Shaping a minibinder against a bacterial protein listed as SecA

A phenylalanine followed by a proline marks one loop of this target, annotated as the bacterial protein export ATPase and RNA helicase SecA. Beside the loop runs a helix mixing charged and nonpolar side chains. Every structure and binding outcome here comes from computer prediction, with nothing measured.

Target sequence: MILETKRLILRQWERKDFKAFQKLNSDAMVMEYFPSLLSKEESDVLAQKIYESIESEGWGAWAVEEKESGNFIGFVGLHETASNLPFEPCVEIAWRLSKEYWGKGYASEAGDEALRFAFKELKLNKVVSFTATVNHRSEAVMQRLGMKKSEMNFEHPALSIGHRLREHVLYQISREDYESLESERGK

Starting binder, 69 residues: MSEEDRELVREVRKTFKKRARRFSSPEEYERYINQLDKVLEVIKEEAEKEGISFSDRLIAFFFYLFFYD

This is the structural model for those sequences.
Amino acid sequence: MILETKRLILRQWERKDFKAFQKLNSDAMVMEYFPSLLSKEESDVLAQKIYESIESEGWGAWAVEEKESGNFIGFVGLHETASNLPFEPCVEIAWRLSKEYWGKGYASEAGDEALRFAFKELKLNKVVSFTATVNHRSEAVMQRLGMKKSEMNFEHPALSIGHRLREHVLYQISREDYESLESERGK
Amino acid sequence: MSEEDRELVREVRKTFKKRARRFSSPEEYERYINQLDKVLEVIKEEAEKEGISFSDRLIAFFFYLFFYD
């Protein structure tokens, strides 16, 4: 399965991606709003998990390749939320890109294509996204994707009480909202 | 390692093995399980370096990053 945008390819992971993924997962700026940097071993098992999810489901957090350079730049895609979050289980859109590729609109460009897939091919009724409240960069991407902020933040249960990242903003986009945006943009 | 830590490891192993059932061959399954053991050892080492508990580091990786992100 390959999804394509003007500048990007969203694809199944390849073994050659693992080194670049290790590098971004050990980068303090990329991982600023995650509870820790990842070791090589942690990065590889996460990459392997994502690979297996795409292989078995036909969708997931796709490896993102920049067409011009052929470089792996990170991931953008979809995954199921856990059942222990304070809202009904659904599908989350998420991203993590190497800092060298920030500021080019790549998260939004790939995210738009991931949302098209979610609503047109998976026929979902809604997609969510959430991040620590202090992660303004990712929140800005959620806004550019046309997602709407929930009135209530939530505390992520996987982080201890008092953790600096525990409080999360929640955004969502319904199929109806997506279709309205698509009409406005001339799709 | 506390009893709470052992319970968390059991929960992680259970969830990890559930995902690994997608593999069709015993060799693929065994490689995947061996990868889990390596990651658990690294989590112990990284927790020590960061000066945080094993359980906090394990939860941060498996329950925030691996299973939810």

The binder's second and third helices lie against the target helix around Val45, and the third also meets that loop, at target Phe34 and Pro35. All mutations are in the binder. Each mutant is compared with its parent, the best design up to that point.

Q: Is Phe67 to Tyr predicted to weaken binding?

A: Yes, severely. Phe67, in the binder's tail, only grazes target Lys49, yet with tyrosine no reliable complex emerges. The added hydroxyl may be hard to accommodate, but so faint a contact does not explain the loss. The parent stays.

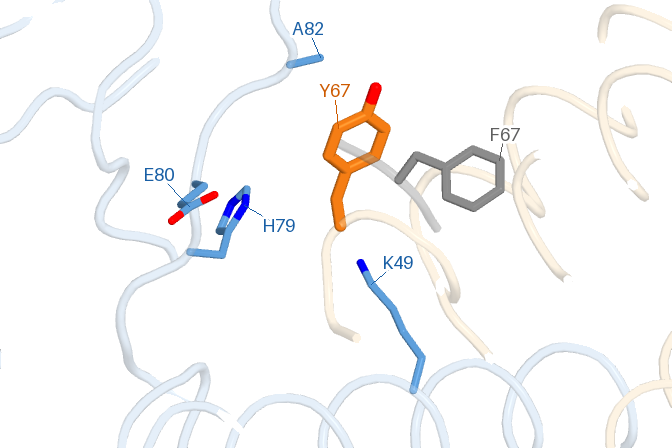
Phe67 to Tyr, laid onto the parent's pose near target Lys49 and His79, with the old side chain gray, the new one orange and target residues blue. Dashes in these pictures mark polar contacts in a single prediction; the text counts only contacts that most of the models share.

Q: In predicted binding, is Phe61 to Arg an improvement or a regression?

A: A large regression, and it is dropped. From the third helix, Phe61 rests against target Leu38, Glu42 and Val45. Arginine leaves the model without a convincing binding position. Despite the nearby glutamate, this largely nonpolar spot probably suits a ring better than a charge.

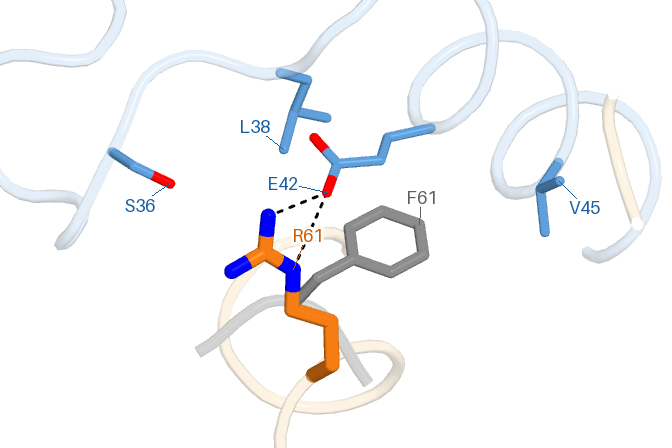
Phe61 to Arg, with target Leu38, Glu42 and Val45.

Q: If the parent acquires Gln35 to Leu, which way is binding expected to move?

A: Upward. Gln35, in the second helix, touches target Val45. Leucine keeps that contact and adds target Asp44. A hydrocarbon side chain plausibly covers the valine better than a polar amide does. This mutant becomes the parent.

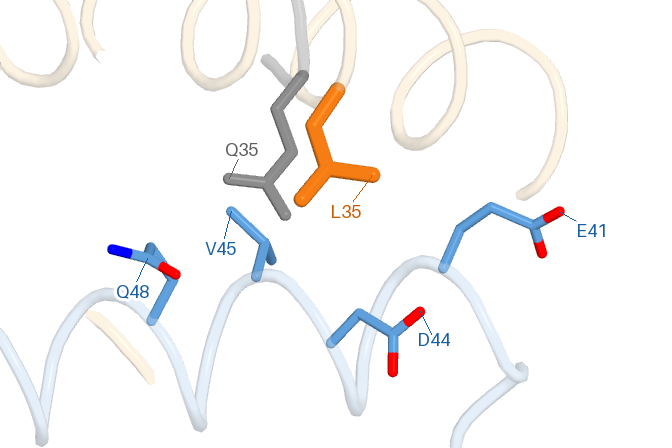
Gln35 to Leu, with target Asp44 and Val45.

Q: Which is predicted to bind more tightly, the Phe23 to Leu mutant or the parent?

A: The parent, which is kept. Phe23, in the loop after the first helix, leans on target Glu52. Leucine still does, and reaches target Ser56 too, so the contacts alone do not explain the decline. Perhaps the flat ring fits better.

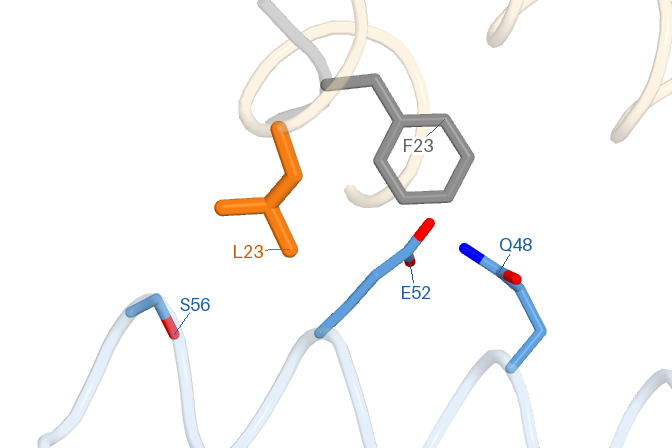
Phe23 to Leu, with target Glu52 and Ser56.

Q: Does Lys38 to Ala leave modelled binding better or worse?

A: Neither; it looks about equal. Lysine and alanine at this second-helix position both just brush target Glu41, suggesting that the opposite charges contribute little. Binder Arg31 gains a contact with target Arg15, to no evident benefit. Lys38 stays.

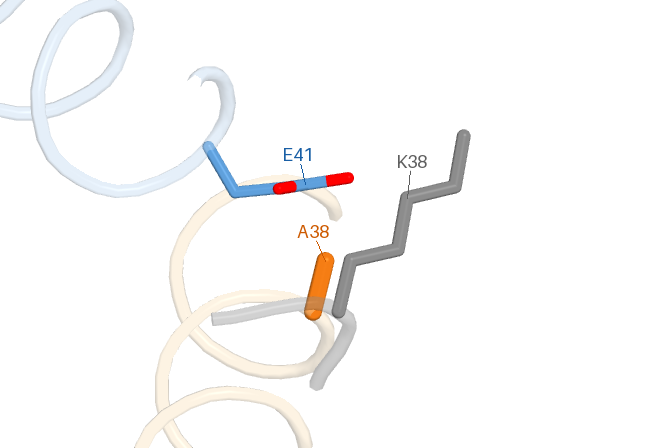
Lys38 to Ala, with target Glu41.

Q: Should we expect Leu35 to Met to weaken or strengthen the binder's grip?

A: The prediction is a stronger grip. Methionine holds leucine's contacts with target Asp44 and Val45 and extends to target Gln48. Its longer, unbranched chain seems able to lie along the target helix while remaining nonpolar. Met35 is carried forward.

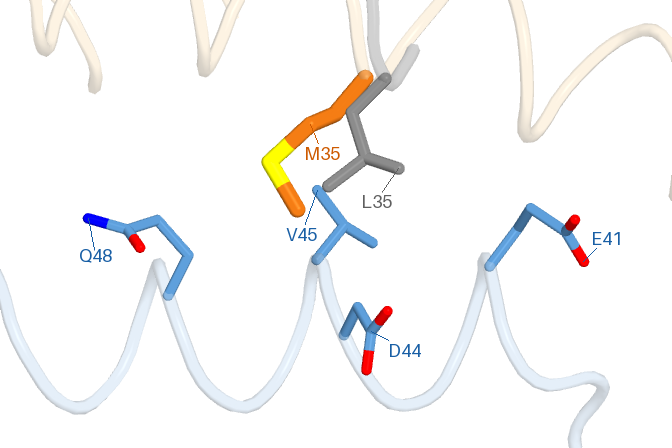
Leu35 to Met, with target Asp44, Val45 and Gln48.

Q: Do Val39 to Ile, Ala60 to Leu and Leu65 to Tyr together weaken predicted binding?

A: Yes, and none is kept. In the second helix, Ile39 keeps valine's contacts with target Glu41, Glu42 and Val45. In the third, Leu60 adds target Ser36 to Pro35, while Tyr65 spreads from target Phe34 to Met31, Pro35 and Leu38 and hydrogen bonds to the Ser36 backbone. However, binder Tyr32 leaves target Val45, and binder Glu28 loses its hydrogen bond to target Gln48. The added bulk may disturb the fit, though no mutation can be singled out.

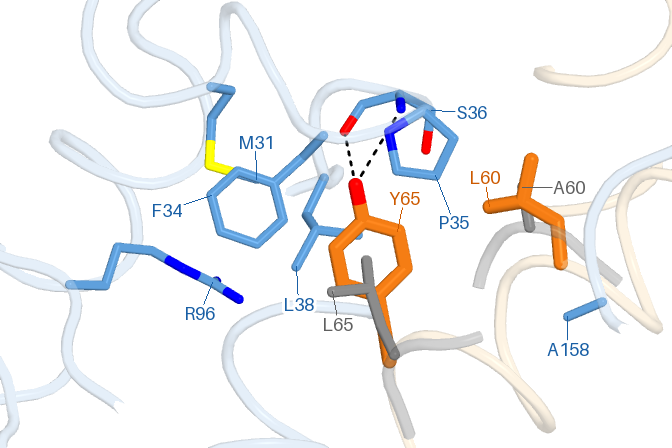
Leu65 to Tyr and Ala60 to Leu, with target Met31, Phe34, Pro35 and Ser36.

Q: Is Tyr68 to Leu a gain or a loss for computed binding?

A: Neither; it performs on par. Tyr68, in the tail, touches target His79, whereas leucine finds no lasting partner. Binder Phe67 takes up His79 and binder Leu65 gains target Pro35, which may compensate. The parent keeps Tyr68.

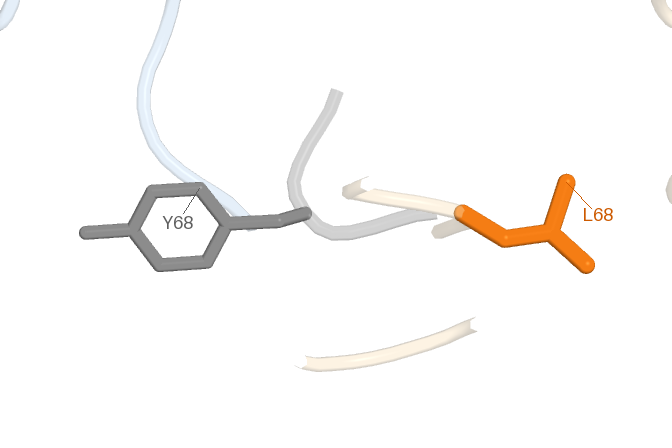
Tyr68 to Leu, with the old binder laid onto the new pose and no target residue near enough to draw.

Q: With Arg31 to His, Leu65 to Val and Phe66 to Ile, where does predicted binding go?

A: Steeply down, and the binder docks differently. His31, in the second helix, escapes arginine's like-charge approach to target Arg15 but only skims target Lys40 and Asp44. Val65 hardly reaches target Phe34. Phe66, in the third helix, covers target Val45, Leu46 and Lys49 and hydrogen bonds to Lys49 through its backbone; Ile66 instead meets target Glu92 and Ala94. The smaller side chains may anchor poorly, but their effects cannot be separated. The parent stands.

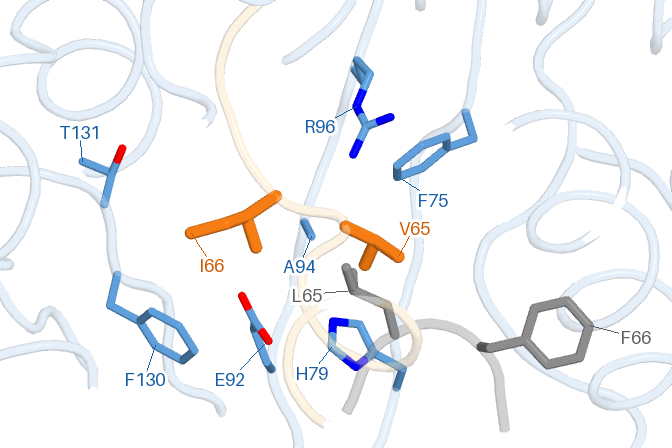
Phe66 to Ile and Leu65 to Val near target Glu92, Ala94 and Arg96, with the old binder laid onto the new pose.

Q: Of the Tyr64 to Ile mutant and the parent, which binds more tightly in the model?

A: The parent, by far, so it stays. Tyr64 reaches from the third helix to target Pro35, His156, Ala158, Leu159 and His168, hydrogen bonding to the last. Isoleucine sits against target Met31, Phe34, Pro35 and Leu38 as the binder slides out of place. It likely lacks both the reach and the polar tip this site favors.

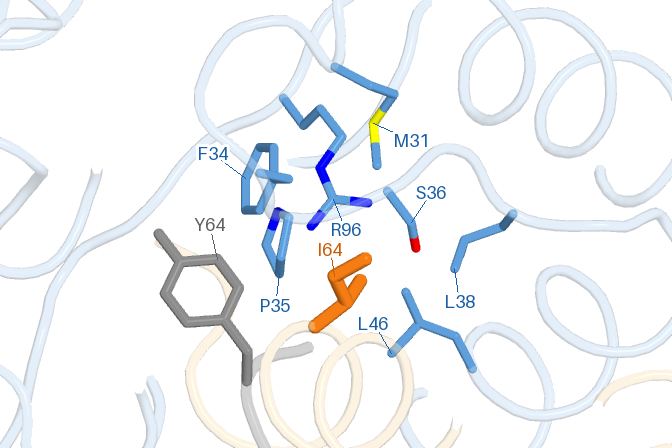
Tyr64 to Ile near target Met31, Phe34, Pro35 and Leu38, with the old binder laid onto the new pose.

Q: Is predicted binding better or worse with Val39 to Ala?

A: Worse, so Val39 remains. Alanine still touches target Glu41 and Glu42 but falls short of target Val45. New contacts elsewhere, such as binder Ile43 with target Glu42, apparently do not make up for the lost nonpolar cover.

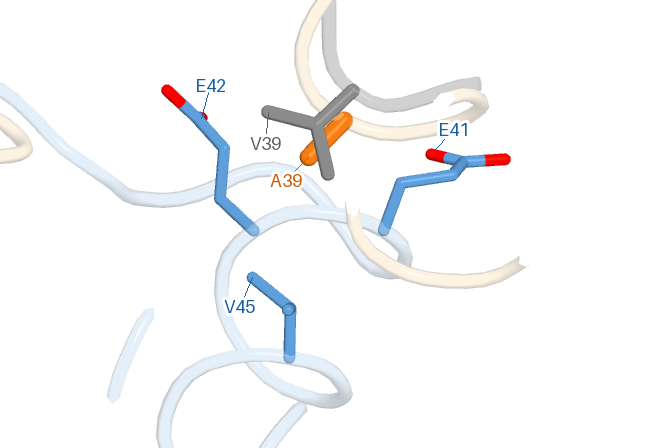
Val39 to Ala, with target Glu41, Glu42 and Val45.

Q: Would Arg31 to Ile, Tyr32 to Leu and Ala60 to Asp loosen or tighten the predicted grip?

A: They loosen it greatly, leaving no trustworthy complex, and are discarded. In the parent, Arg31 is near target Arg15, Tyr32 of the second helix lies across target Val45, Gln48 and Lys49, and Ala60 touches target Pro35. A charge pressed against proline is a plausible problem, but Asp60 is not tested alone.

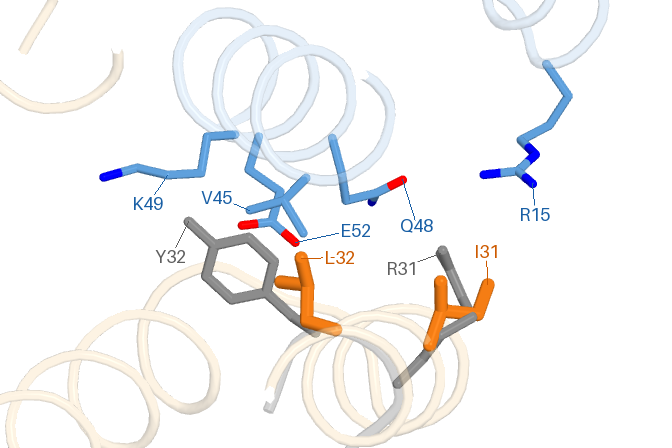
Tyr32 to Leu and Arg31 to Ile, with target Arg15, Val45, Gln48 and Lys49.

Q: Do Phe16 to Ile, Phe66 to Leu and Tyr68 to Trp weaken binding in the model?

A: Yes, sharply, and the parent is retained. Ile16, in the first helix, loses phenylalanine's contact with target Val45. Leu66 keeps target Leu46 and Lys49 but gives up Val45 and the backbone hydrogen bond. Trp68 trades tyrosine's packing against target His79 for a backbone hydrogen bond to it. Uncovering Val45 is a reasonable suspect, though the mutations are not isolated.

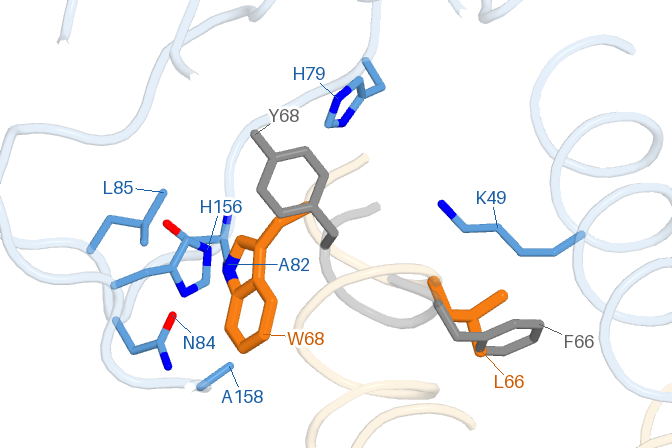
Tyr68 to Trp and Phe66 to Leu, with target Lys49 and His79.

Q: On the present parent, which carries Met35, is Phe67 to Tyr a predicted improvement or regression?

A: A large regression, as before. Phenylalanine makes only glancing contact with target Lys49, and tyrosine again yields no dependable binding position. The contacts still offer no explanation. Phe67 stays.

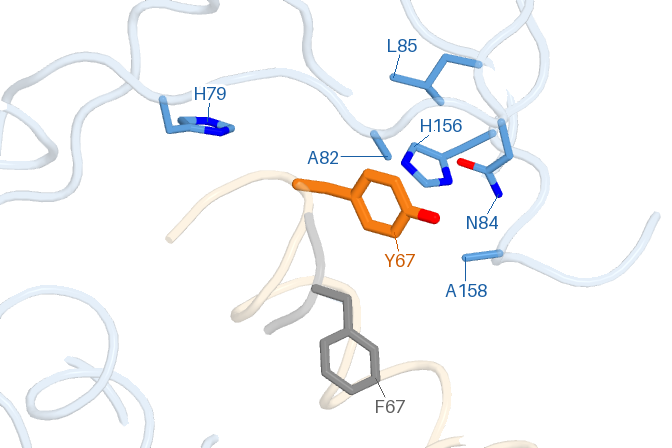
Phe67 to Tyr, laid onto the parent's pose near target His79, Ala82 and Asn84.

Q: Suppose the parent takes Leu65 to Arg; which way does computed binding move?

A: Far downward, so Leu65 is kept. Leucine nestles against target Phe34, but with arginine the model cannot place the binder with assurance. A charge probably suits that aromatic surface poorly, especially a positive one with target Arg96 nearby.

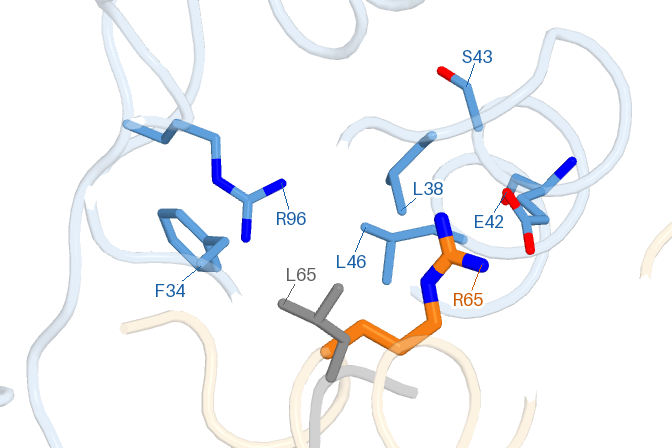
Leu65 to Arg, with target Phe34, Leu38 and Arg96.

Q: Which has the tighter predicted hold, the Ile59 to Asn mutant or the parent?

A: The parent does, and it stays. Ile59, in the third helix, sits against target Ala158, which asparagine scarcely reaches. A small polar amide is presumably a poorer partner for alanine's methyl group.

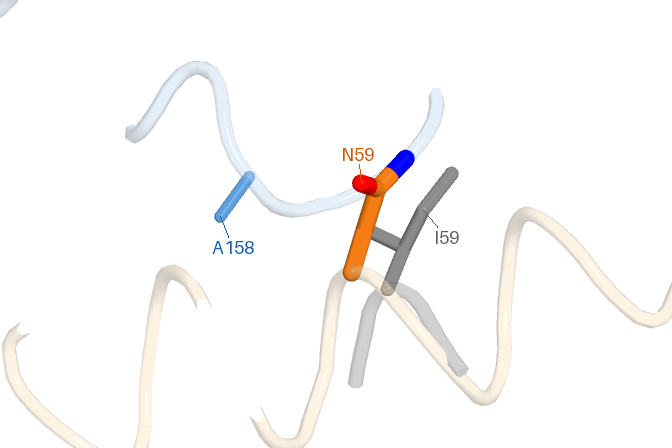
Ile59 to Asn, with target Ala158.

Q: Do Tyr32 to Leu, Val42 to Ala and Tyr68 to Leu make predicted binding better or worse?

A: Better, and all are adopted. Leu32 keeps target Gln48 and exchanges Val45 and Lys49 for Glu52. Ala42, in the second helix, touches target Glu41 as valine does, and Leu68 lets go of target His79. Elsewhere, binder Ile43 gains target Glu42, binder Tyr64 gains target Phe34 while losing Ala158, and binder Leu65 gains target Pro35. Smaller side chains may let the helices settle. Leu68 alone is about neutral and Leu32 also appears in a much weaker mutant, so credit belongs to the combination.

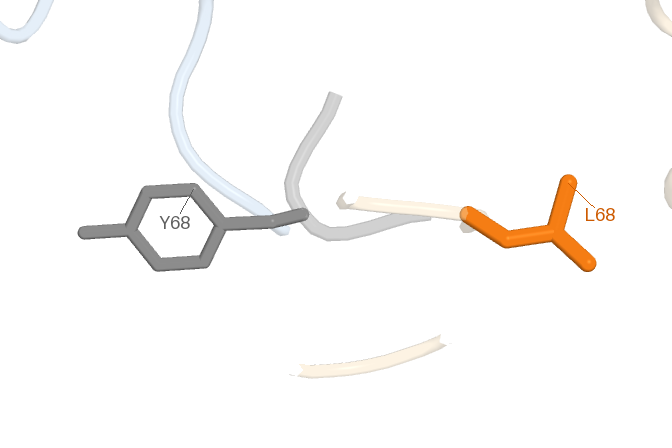
Tyr68 to Leu, with the old binder laid onto the new pose and no target residue within drawing distance.

This last mutant is the best overall, carrying Leu32, Met35, Ala42 and Leu68. Its modelled interface is confident, and its predicted binding is far better than the starting design's.

Final sequence: MSEEDRELVREVRKTFKKRARRFSSPEEYERLINMLDKVLEAIKEEAEKEGISFSDRLIAFFFYLFFLD

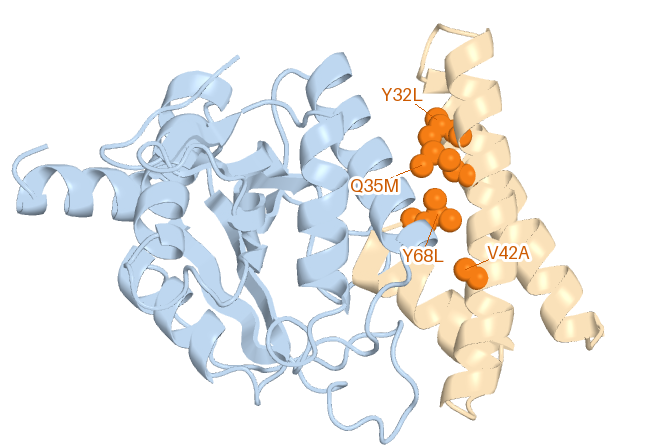
The whole final complex, with the target pale blue, the binder pale orange and side chains that differ from the start as orange spheres.

The predictions favor a binder that covers target Val45 with nonpolar side chains. Binder Phe61, Val39 and Met35 supply that cover, with methionine preferred to leucine and leucine to glutamine at 35. Binder Phe16 and Phe66 join them, though these are changed only in combinations.

At the target's Phe34 and Pro35 loop, the models favor binder Leu65 and Tyr64, whose long ring also hydrogen bonds to target His168. They prefer nonpolar Ile59 against target Ala158 and phenylalanine at binder positions 23 and 67. Binder positions 38 and 68 look more forgiving.

The predictions argue against arginine at binder positions 61 and 65, a hydroxyl on Phe67, alanine at 39, asparagine at 59 and isoleucine at 64. Nor do they reward extra contacts as such: enlarging 39, 60 and 65 together lowers predicted binding, while trimming 32, 42 and 68 together raises it.